# Design review: a nanobody against a DUF4406 domain-containing protein

Target, DUF4406 domain-containing protein: MDIKKIYISGKITGLPVREAIAKFRSAAEKIRRFGFEPVSPFDNGLPLEADWAEHIGKDISLLLRCDAIYLLDDYEKSEGARIELCIALHRRMPVFMNVRPKLGFFSVQTFEDYDKEKV

Starting nanobody, numbered sequentially along the chain: DVQLVESGGGLVQPGGSLRLSCAYSGSLSAFYLMDWYRQAPGKERELVAGIFRIGAGTADSTNYADSVKGRFTISRDSAKNTVYLQMNSLKPEDTAVYYCNAQRISAYGDKNYWGQGTQVTVSS

Modelled complex:
């Protein structure tokens, strides 16, 4: 399966706003550098007044149109990111992280490892 | 696209107050960072205050330049599509053109939209 679109999943609420912006921007830049198209919850298009249910529903819709999920290292601290990961695992979507954890309950790749295997 | 129009500038004595308004057209998503900047003659444009909201039912997150903390307040009225800057205890050094900025945060690259600015002059 060719991977083209990758959804970025991580903590947004409860962080300083400029920190949240910077980490999603950094993730998007890395995804593009490896030749993929990043998809971010910041692009979900919802109005300012949208509630949490509207946000998670729309973000799931974005995720389900992607080929893979990229987990930020704070994903465990986010209810939305944990839900998104659960859905990605049920759909058997590849899971990427910046650094592969030593211990984990699911398979994780890095872009560097994925790129080496294709060469 | 987002169009921004500032208003409420003018001439005021030191210690006075002004309220700037930034009316925006178009639909803003939940992930626009709304800022006020200012530029004094011969100086670079500087951030004054910002307002951002993430997620439903939460209060807006705000930030301020040190030079205006305690004197300026940024706020939003979403029903009126307007962001405000309440400026109290104005000083001559607050004299500048004030610009409203909207920054759309996106995986496809951030976009910035600027108003034309409104002049604030604080003179004794």
């Amino acid at each position: 399966m060719d991977i083209k679109k990758i959804y970025i999943s991580g903590k947004i609420t409860g962080l300083p706003v400029r920190e949240a912006i910077a980490k999603f921007r950094s993730a998007a830049e890395k995804i593009r550098r490896f030749g993929f198209e990043p998809v971010s919850p910041f692009d979900n298009g919802l109005p300012l007044e949208a509630d949490w249910a509207e946000h998670i529903g729309k973000d799931i819709s974005l995720l389900l149109r992607c080929d893979a999920i990229y987990l930020l290292d704070d994903y465990e601290k986010s209810e939305g990111a944990r839900i998104e990961l659960c859905i990605a695992l049920h759909r058997r979507m590849p899971v990427f992280m910046n650094v592969r954890p030593k211990l984990g309950f699911f398979s994780v790749q890095t872009f560097e490892d994925y790129d080496k295997e294709k060469v | 696209d987002v169009q921004l129009v500032e208003s409420g500038g003018g001439l005021v004595q030191p210690g006075g107050s002004l309220r700037l308004s930034c009316a925006y057209s178009g639909s803003l998503s939940a992930f626009y960072l709304m800022d006020w900047y200012r530029q004094a003659p011969g100086k670079e444009r500087e951030l004054v205050a910002g307002i951002f909201r993430i997620g439903a039912g939460t209060a807006d997150s705000t930030n301020y330049a040190d030079s205006v903390k305690g004197r300026f307040t940024i706020s939003r009225d979403s029903a009126k599509n307007t962001v405000y800057l309440q400026m109290n205890s104005l000083k001559p050094e607050d004299t500048a053109v004030y610009y409203c900025n909207a920054q759309r945060i996106s995986a496809y690259g951030d976009k910035n939209y600027w108003g034309q600015g409104t002049q604030v002059t604080v003179s004794s």

The structures and binding effects described here are all computed estimates, which only experiments could confirm.

## CDR1 and the CDR3 tip

The first mutant combines L33P in CDR1 with A107T in CDR3 and is predicted to destabilize the complex severely. In the starting nanobody, L33 rests against target R18, while A107 touches target P38 and hydrogen-bonds through its backbone to target R32 and D43. The mutant cannot be placed reliably on the target. Proline may distort the backbone, or branched threonine may crowd the CDR3 tip, but the effects cannot be separated. The starting design remains the incumbent.

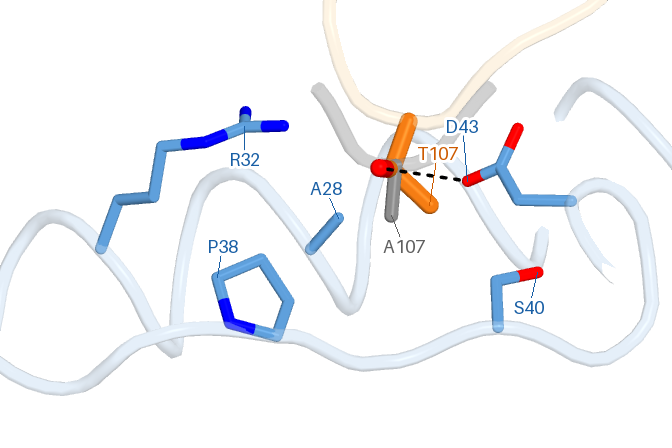
A107T near target R32, P38 and D43, with the old side chain gray, the new one orange and target residues blue. Only one of the repeated predictions is pictured each time, with dashes for its possible hydrogen bonds; a bond that most other predictions lack is treated as absent in the text.

Y108F, in CDR3, is predicted to destabilize the complex strongly and is dropped. The tyrosine hydrogen-bonds to target E37 and lies against E37 and D43. Phenylalanine keeps the ring and lacks only the hydroxyl, yet no dependable binding mode emerges. This suggests that the hydroxyl's bond to the acidic target residue is an important anchor.

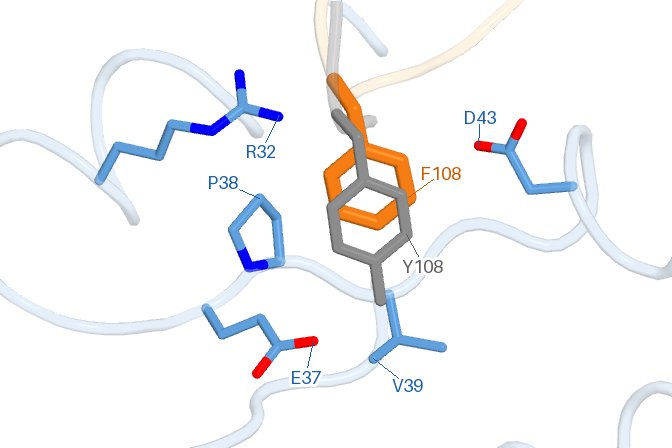
Y108F beside target E37, P38 and D43.

A large predicted destabilization follows from L33F alone, so leucine stays. Its contact with target R18 gives way to an uncertain arrangement of the whole complex. Leucine can fit along the nonpolar stem of an arginine, and a larger, rigid ring plausibly cannot occupy the same space.

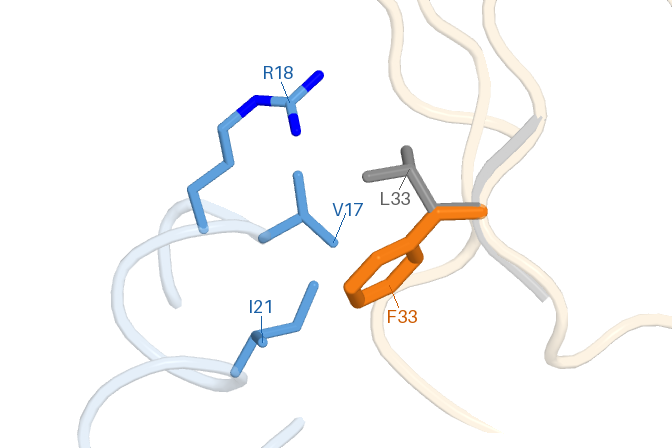
L33F laid onto the earlier design's pose, with target V17, R18 and I21.

## CDR1 and CDR2 along the target's loops

Together, A30G in CDR1 and I54L in CDR2 are predicted to stabilize the complex, and this mutant becomes the incumbent. Binder position 30 keeps its backbone hydrogen bond to the backbone of target L46. L54 preserves isoleucine's packing against target I12 and T13 and adds a backbone hydrogen bond to target H55, although binder F31 loses contact with target P41. Glycine may ease a close backbone approach, or leucine's different branching may seat CDR2 better. Neither can be credited alone.

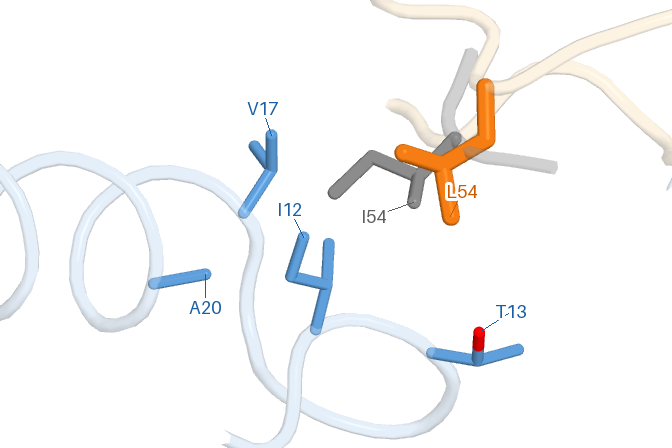
I54L beside target I12, T13 and V17.

The CDR1 substitution S29N is predicted to stabilize the complex further and is carried forward. Serine hydrogen-bonds to the backbone of target G45, whereas asparagine only grazes target G45, L46 and P47. Elsewhere, binder framework residue R76 regains the contact with target L48 that it has in the starting design. A small shift in seating may help, but the local contacts do not explain the gain.

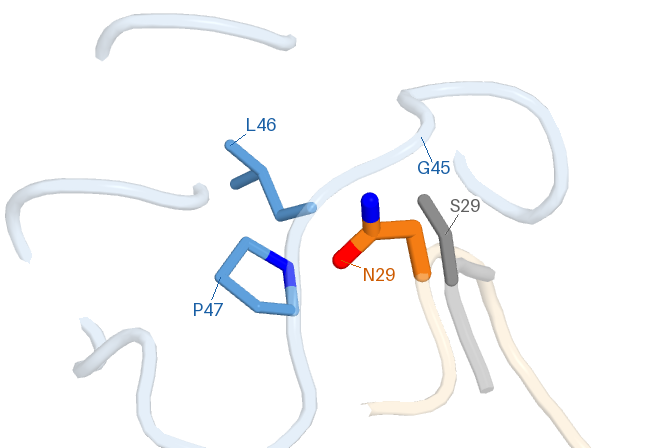
S29N alongside target G45, L46 and P47.

With A56H in CDR2, predicted stability is essentially unchanged, and the incumbent stands. Alanine forms backbone-to-backbone hydrogen bonds with target L48 and A50 and touches target E49 and D51. Histidine retains the A50 bond and the D51 contact. Since the rest go at little apparent cost, this edge of the interface seems adaptable.

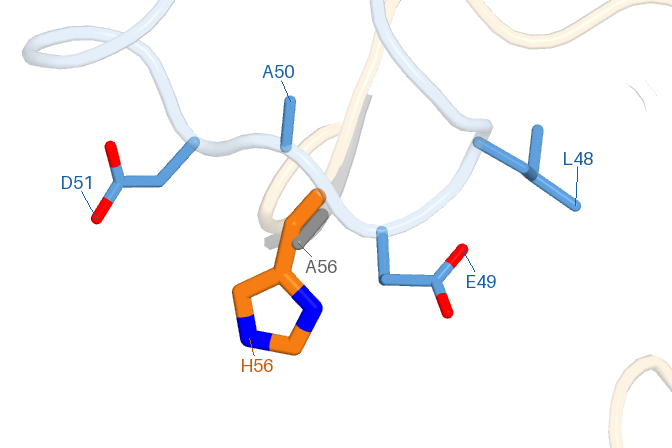
A56H next to target L48, E49, A50 and D51.

Pairing L33H with L54R is predicted to destabilize the complex greatly, and neither is kept. The incumbent's L33 lies against target R18, and its L54 covers target I12 and T13 while bonding through its backbone to target H55. The mutant has no reliable modelled placement. Both substitutions put polar groups where leucine supplies nonpolar packing, and arginine adds a charge that is costly to bury, so either could be responsible.

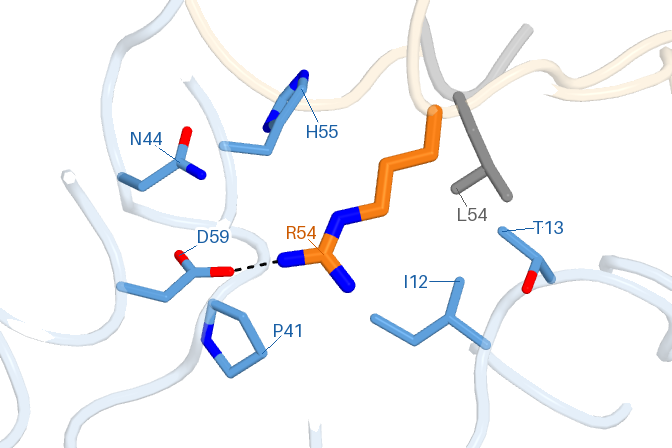
L54R among target I12, T13, P41 and H55.

## CDR3 and the target surface around F42

A107S, at the CDR3 tip, is predicted to stabilize the complex and joins the incumbent. Serine preserves alanine's backbone hydrogen bonds to target R32 and D43 and its packing against target P38. It adds hydrogen bonds to the P38 backbone and to D43, plus a contact with target V39, while binder S106 gives up its bond to D43. A small hydroxyl appears able to reach these oxygen atoms without displacing the loop.

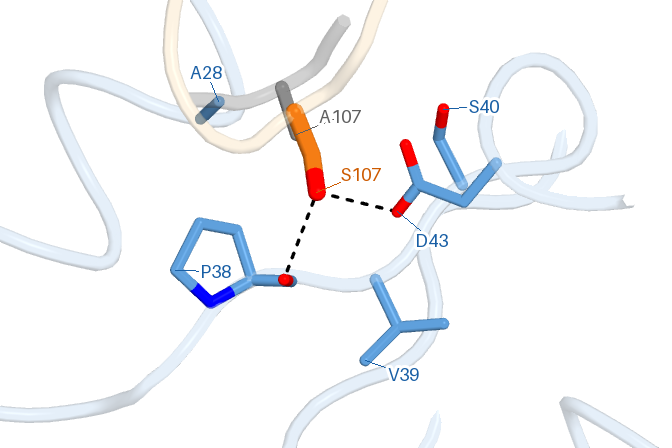
A107S with target P38, V39, S40 and D43.

The mutant carrying F52H in CDR2 and R104A in CDR3 is predicted to destabilize the complex markedly and is set aside. Histidine still meets target V17, as phenylalanine does. R104 only brushes target G45 in the incumbent, and alanine makes no lasting contact.

The binder's other contacts rearrange. L33 moves from target R18 to I21, L54 gains target V17 but loses T13 and its bond to H55, and A56 picks up target W52. A polar ring on a hydrophobic patch could cause this slippage, though losing the arginine's charge may also matter.

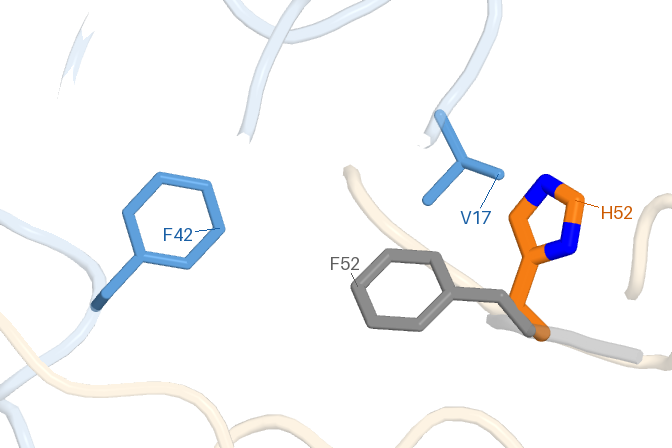
F52H facing target V17 and F42.

## The target's G45 to W52 stretch

Combining G30I and D35S in CDR1 brings a severe predicted destabilization, leaving the incumbent in place. G30 bonds backbone to backbone with target L46, and D35 forms a salt bridge with target R18. The mutant's position on the target is too uncertain to assign contacts. Serine cannot supply aspartate's charge, and isoleucine may obstruct the backbone approach, so both are plausible causes.

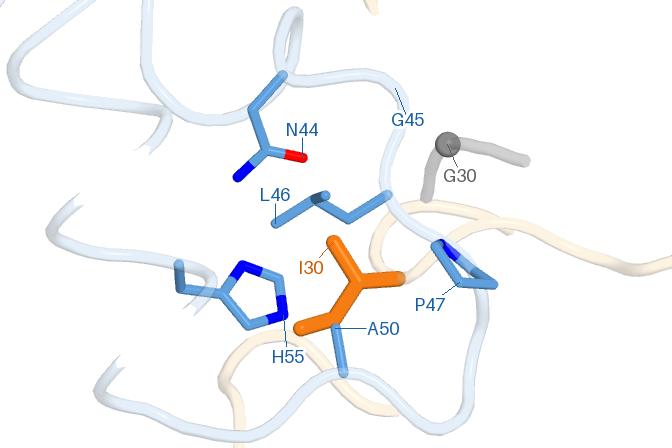
G30I laid onto the earlier design's pose, near target G45, L46, P47 and H55.

A56D is predicted to leave the complex about as stable as before, and alanine is retained. Its backbone bonds to target L48 and A50 and its packing against E49 and D51 are exchanged for a hydrogen bond to target T13 and contact with W52. Binder G55 also gains a backbone hydrogen bond to target H55. CDR2 apparently has an alternative arrangement of similar worth, consistent with its tolerance of histidine here.

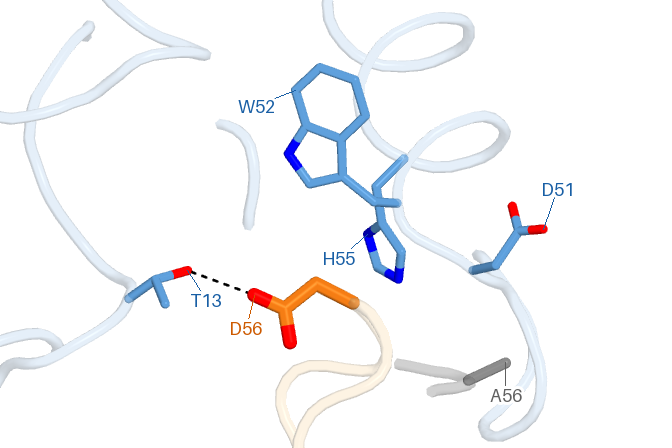
A56D with the old binder laid onto the new pose, showing target T13, D51, W52 and H55.

N29Y with G30V is predicted to destabilize the complex substantially and is not adopted. Tyrosine lies against target G45, L46 and P47, which asparagine only skims. Valine keeps the backbone bond to L46 and adds packing against target L46 and H55, while binder A56 loses target D51. The added contacts do not explain the outcome. Bulk may strain CDR1, and more touching surface need not mean better predicted binding.

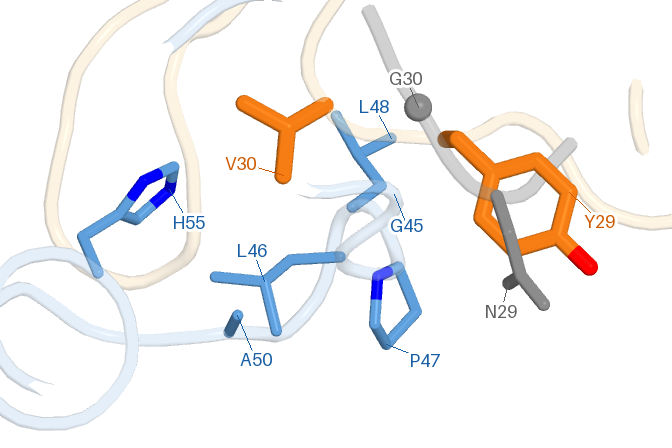
N29Y and G30V beside target G45, L46, P47 and H55.

## The target helix bearing V17, R18 and I21

For L33S with F52Y, the prediction is a strongly destabilized complex, and the incumbent is unchanged. L33 and F52 sit against target R18 and V17 respectively, and no trustworthy complex is modelled once they are replaced. Serine removes most of leucine's nonpolar surface, while tyrosine brings a hydroxyl toward a hydrophobic patch. Either change could loosen the hold on this helix.

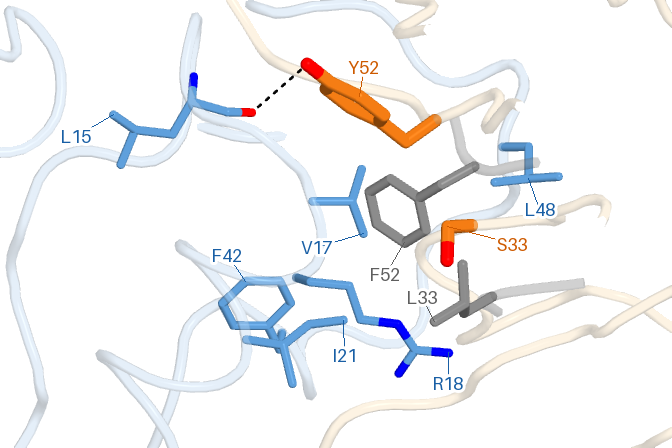
F52Y and L33S around target V17, R18, I21 and F42.

On its own, D35R is predicted to destabilize the complex drastically, so aspartate stays. The substitution removes the acidic partner of target R18, and the mutant finds no well-defined placement. Turning a salt bridge into an encounter between positive charges is the likely cause, although arginine's greater length may contribute.

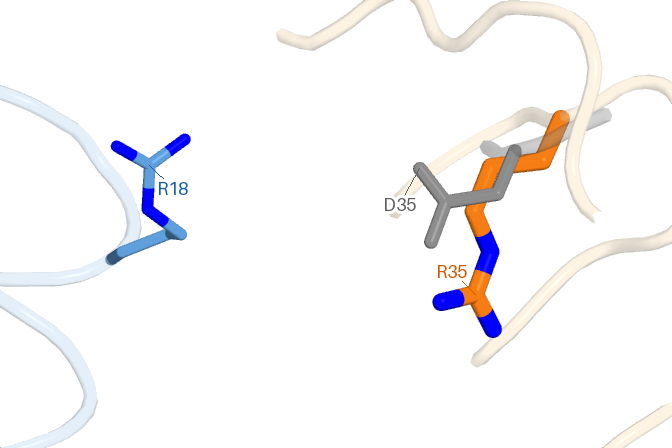
D35R opposite target R18.

The CDR2 pair F52M and G55E is predicted to stabilize the complex, giving a new incumbent. Where phenylalanine touches target V17, methionine reaches V17, I21 and F42. Glutamate rests against target W52, replacing glycine's faint contacts with target L48, A50 and H55. Binder framework residue L47 gains contact with target R18, and binder A56 loses its backbone bond to target L48. Flexible methionine may follow the hydrophobic surface better than a flat ring, and glutamate's stem may cover the tryptophan, but their separate contributions are unknown.

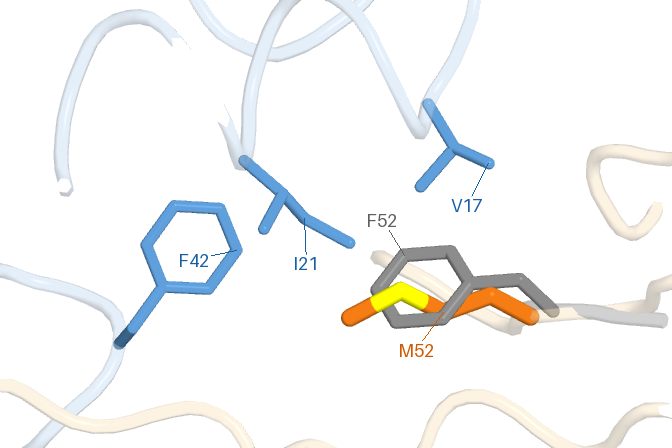
F52M facing target V17, I21 and F42.

## CDR2 at target I12 and T13, and the CDR3 contacts

L54E is predicted to destabilize the complex, and leucine is kept. The backbone hydrogen bond to target H55 survives, but packing against target I12 and T13 disappears. Binder M52 also loses target F42, and binder S61 loses target V17. The side chain therefore seems to matter in its own right, probably because a carboxylate prefers water to this largely nonpolar surface.

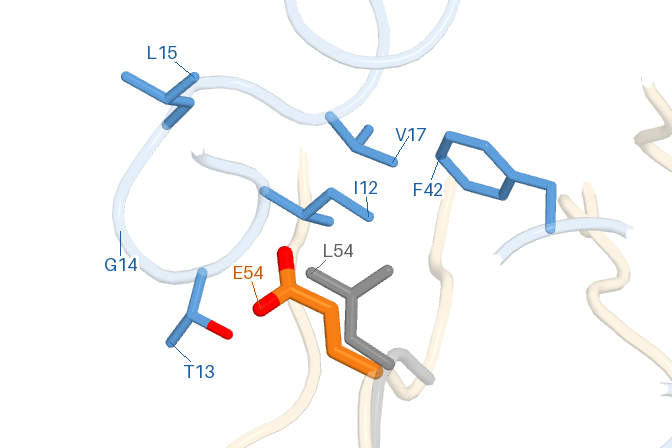
L54E near target I12, T13, V17 and F42.

Introducing L54Q alongside I105N is predicted to destabilize the complex heavily, and both are discarded. In the incumbent, L54 covers target I12 and T13, and I105 in CDR3 lies against target I21 and F42. The mutant's binding geometry is unresolved. The amides are roughly the size of the residues they replace, which points to lost hydrophobic character at one or both sites.

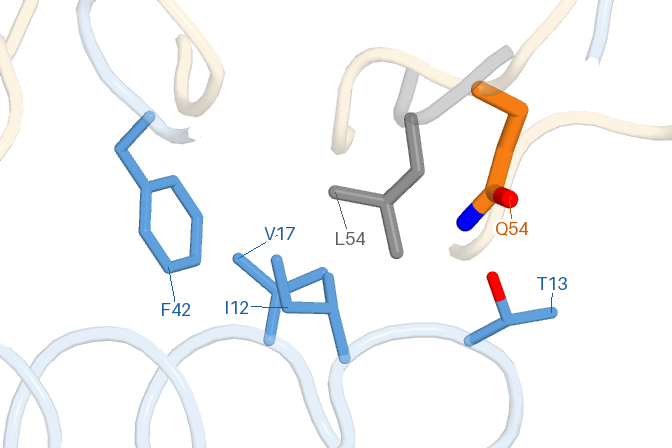
L54Q with target I12, T13, V17 and F42.

Q103Y and S107I, both in CDR3, together produce a large predicted destabilization and are not retained. Q103 makes only glancing contact with target R25, whereas S107 is hydrogen-bonded to target R32, P38 and D43. No credible arrangement is found for the mutant. Isoleucine removes the hydroxyl and, like the earlier threonine, adds a branch that may crowd the tip. Neither branched residue is tested alone, however, and the tyrosine could also interfere.

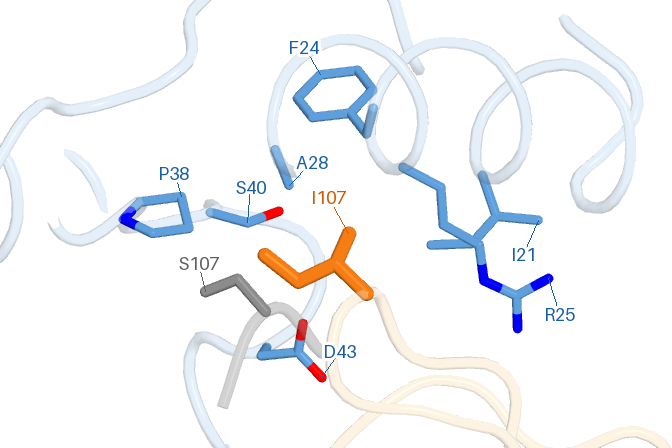
S107I among target A28, P38, S40 and D43.

## The interface as a whole

The best design carries S29N, A30G, F52M, I54L, G55E and A107S. Together these are predicted to stabilize the complex greatly relative to the start, and the interface is modelled with confidence.

Best design: DVQLVESGGGLVQPGGSLRLSCAYSGSLNGFYLMDWYRQAPGKERELVAGIMRLEAGTADSTNYADSVKGRFTISRDSAKNTVYLQMNSLKPEDTAVYYCNAQRISSYGDKNYWGQGTQVTVSS

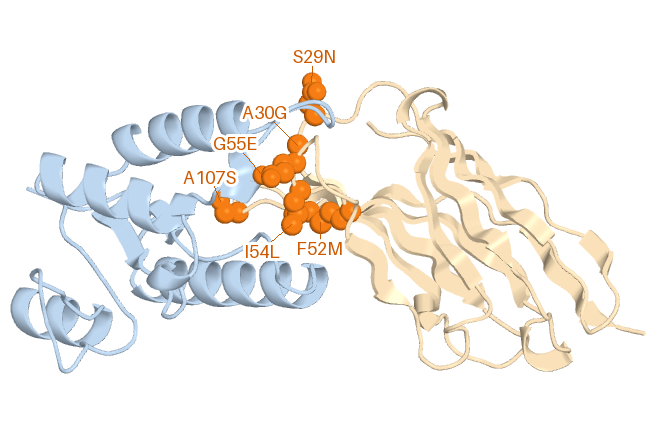
The whole final complex, with the target pale blue, the binder pale orange and the side chains that differ from the start as orange spheres.

The predictions favor a hydrophobic core, with binder M52 and I105 against target I21 and F42, binder L54 against target I12 and T13, and binder F31, never varied, against target F42 and H55. Beside this core, target R18 is best served by an acidic residue at binder position 35 and leucine at 33. At the CDR3 tip, the favored side chains carry hydroxyls: a small serine at 107 for target P38 and D43, and tyrosine at 108 for target E37.

Along the target's loops, the predictions favor asparagine at binder position 29. Glycine at 30 and glutamate at 55 are also favored, although their support, like that for M52, comes only from paired substitutions. Position 56 accepts histidine or aspartate with no clear predicted benefit.

Single substitutions argue most directly against phenylalanine at binder position 33, a positive charge at 35, a negative charge at 54 and loss of the hydroxyl at 108. Paired substitutions suggest, less firmly, avoiding branched side chains at 30 and 107 and polar ones at 52 and 105.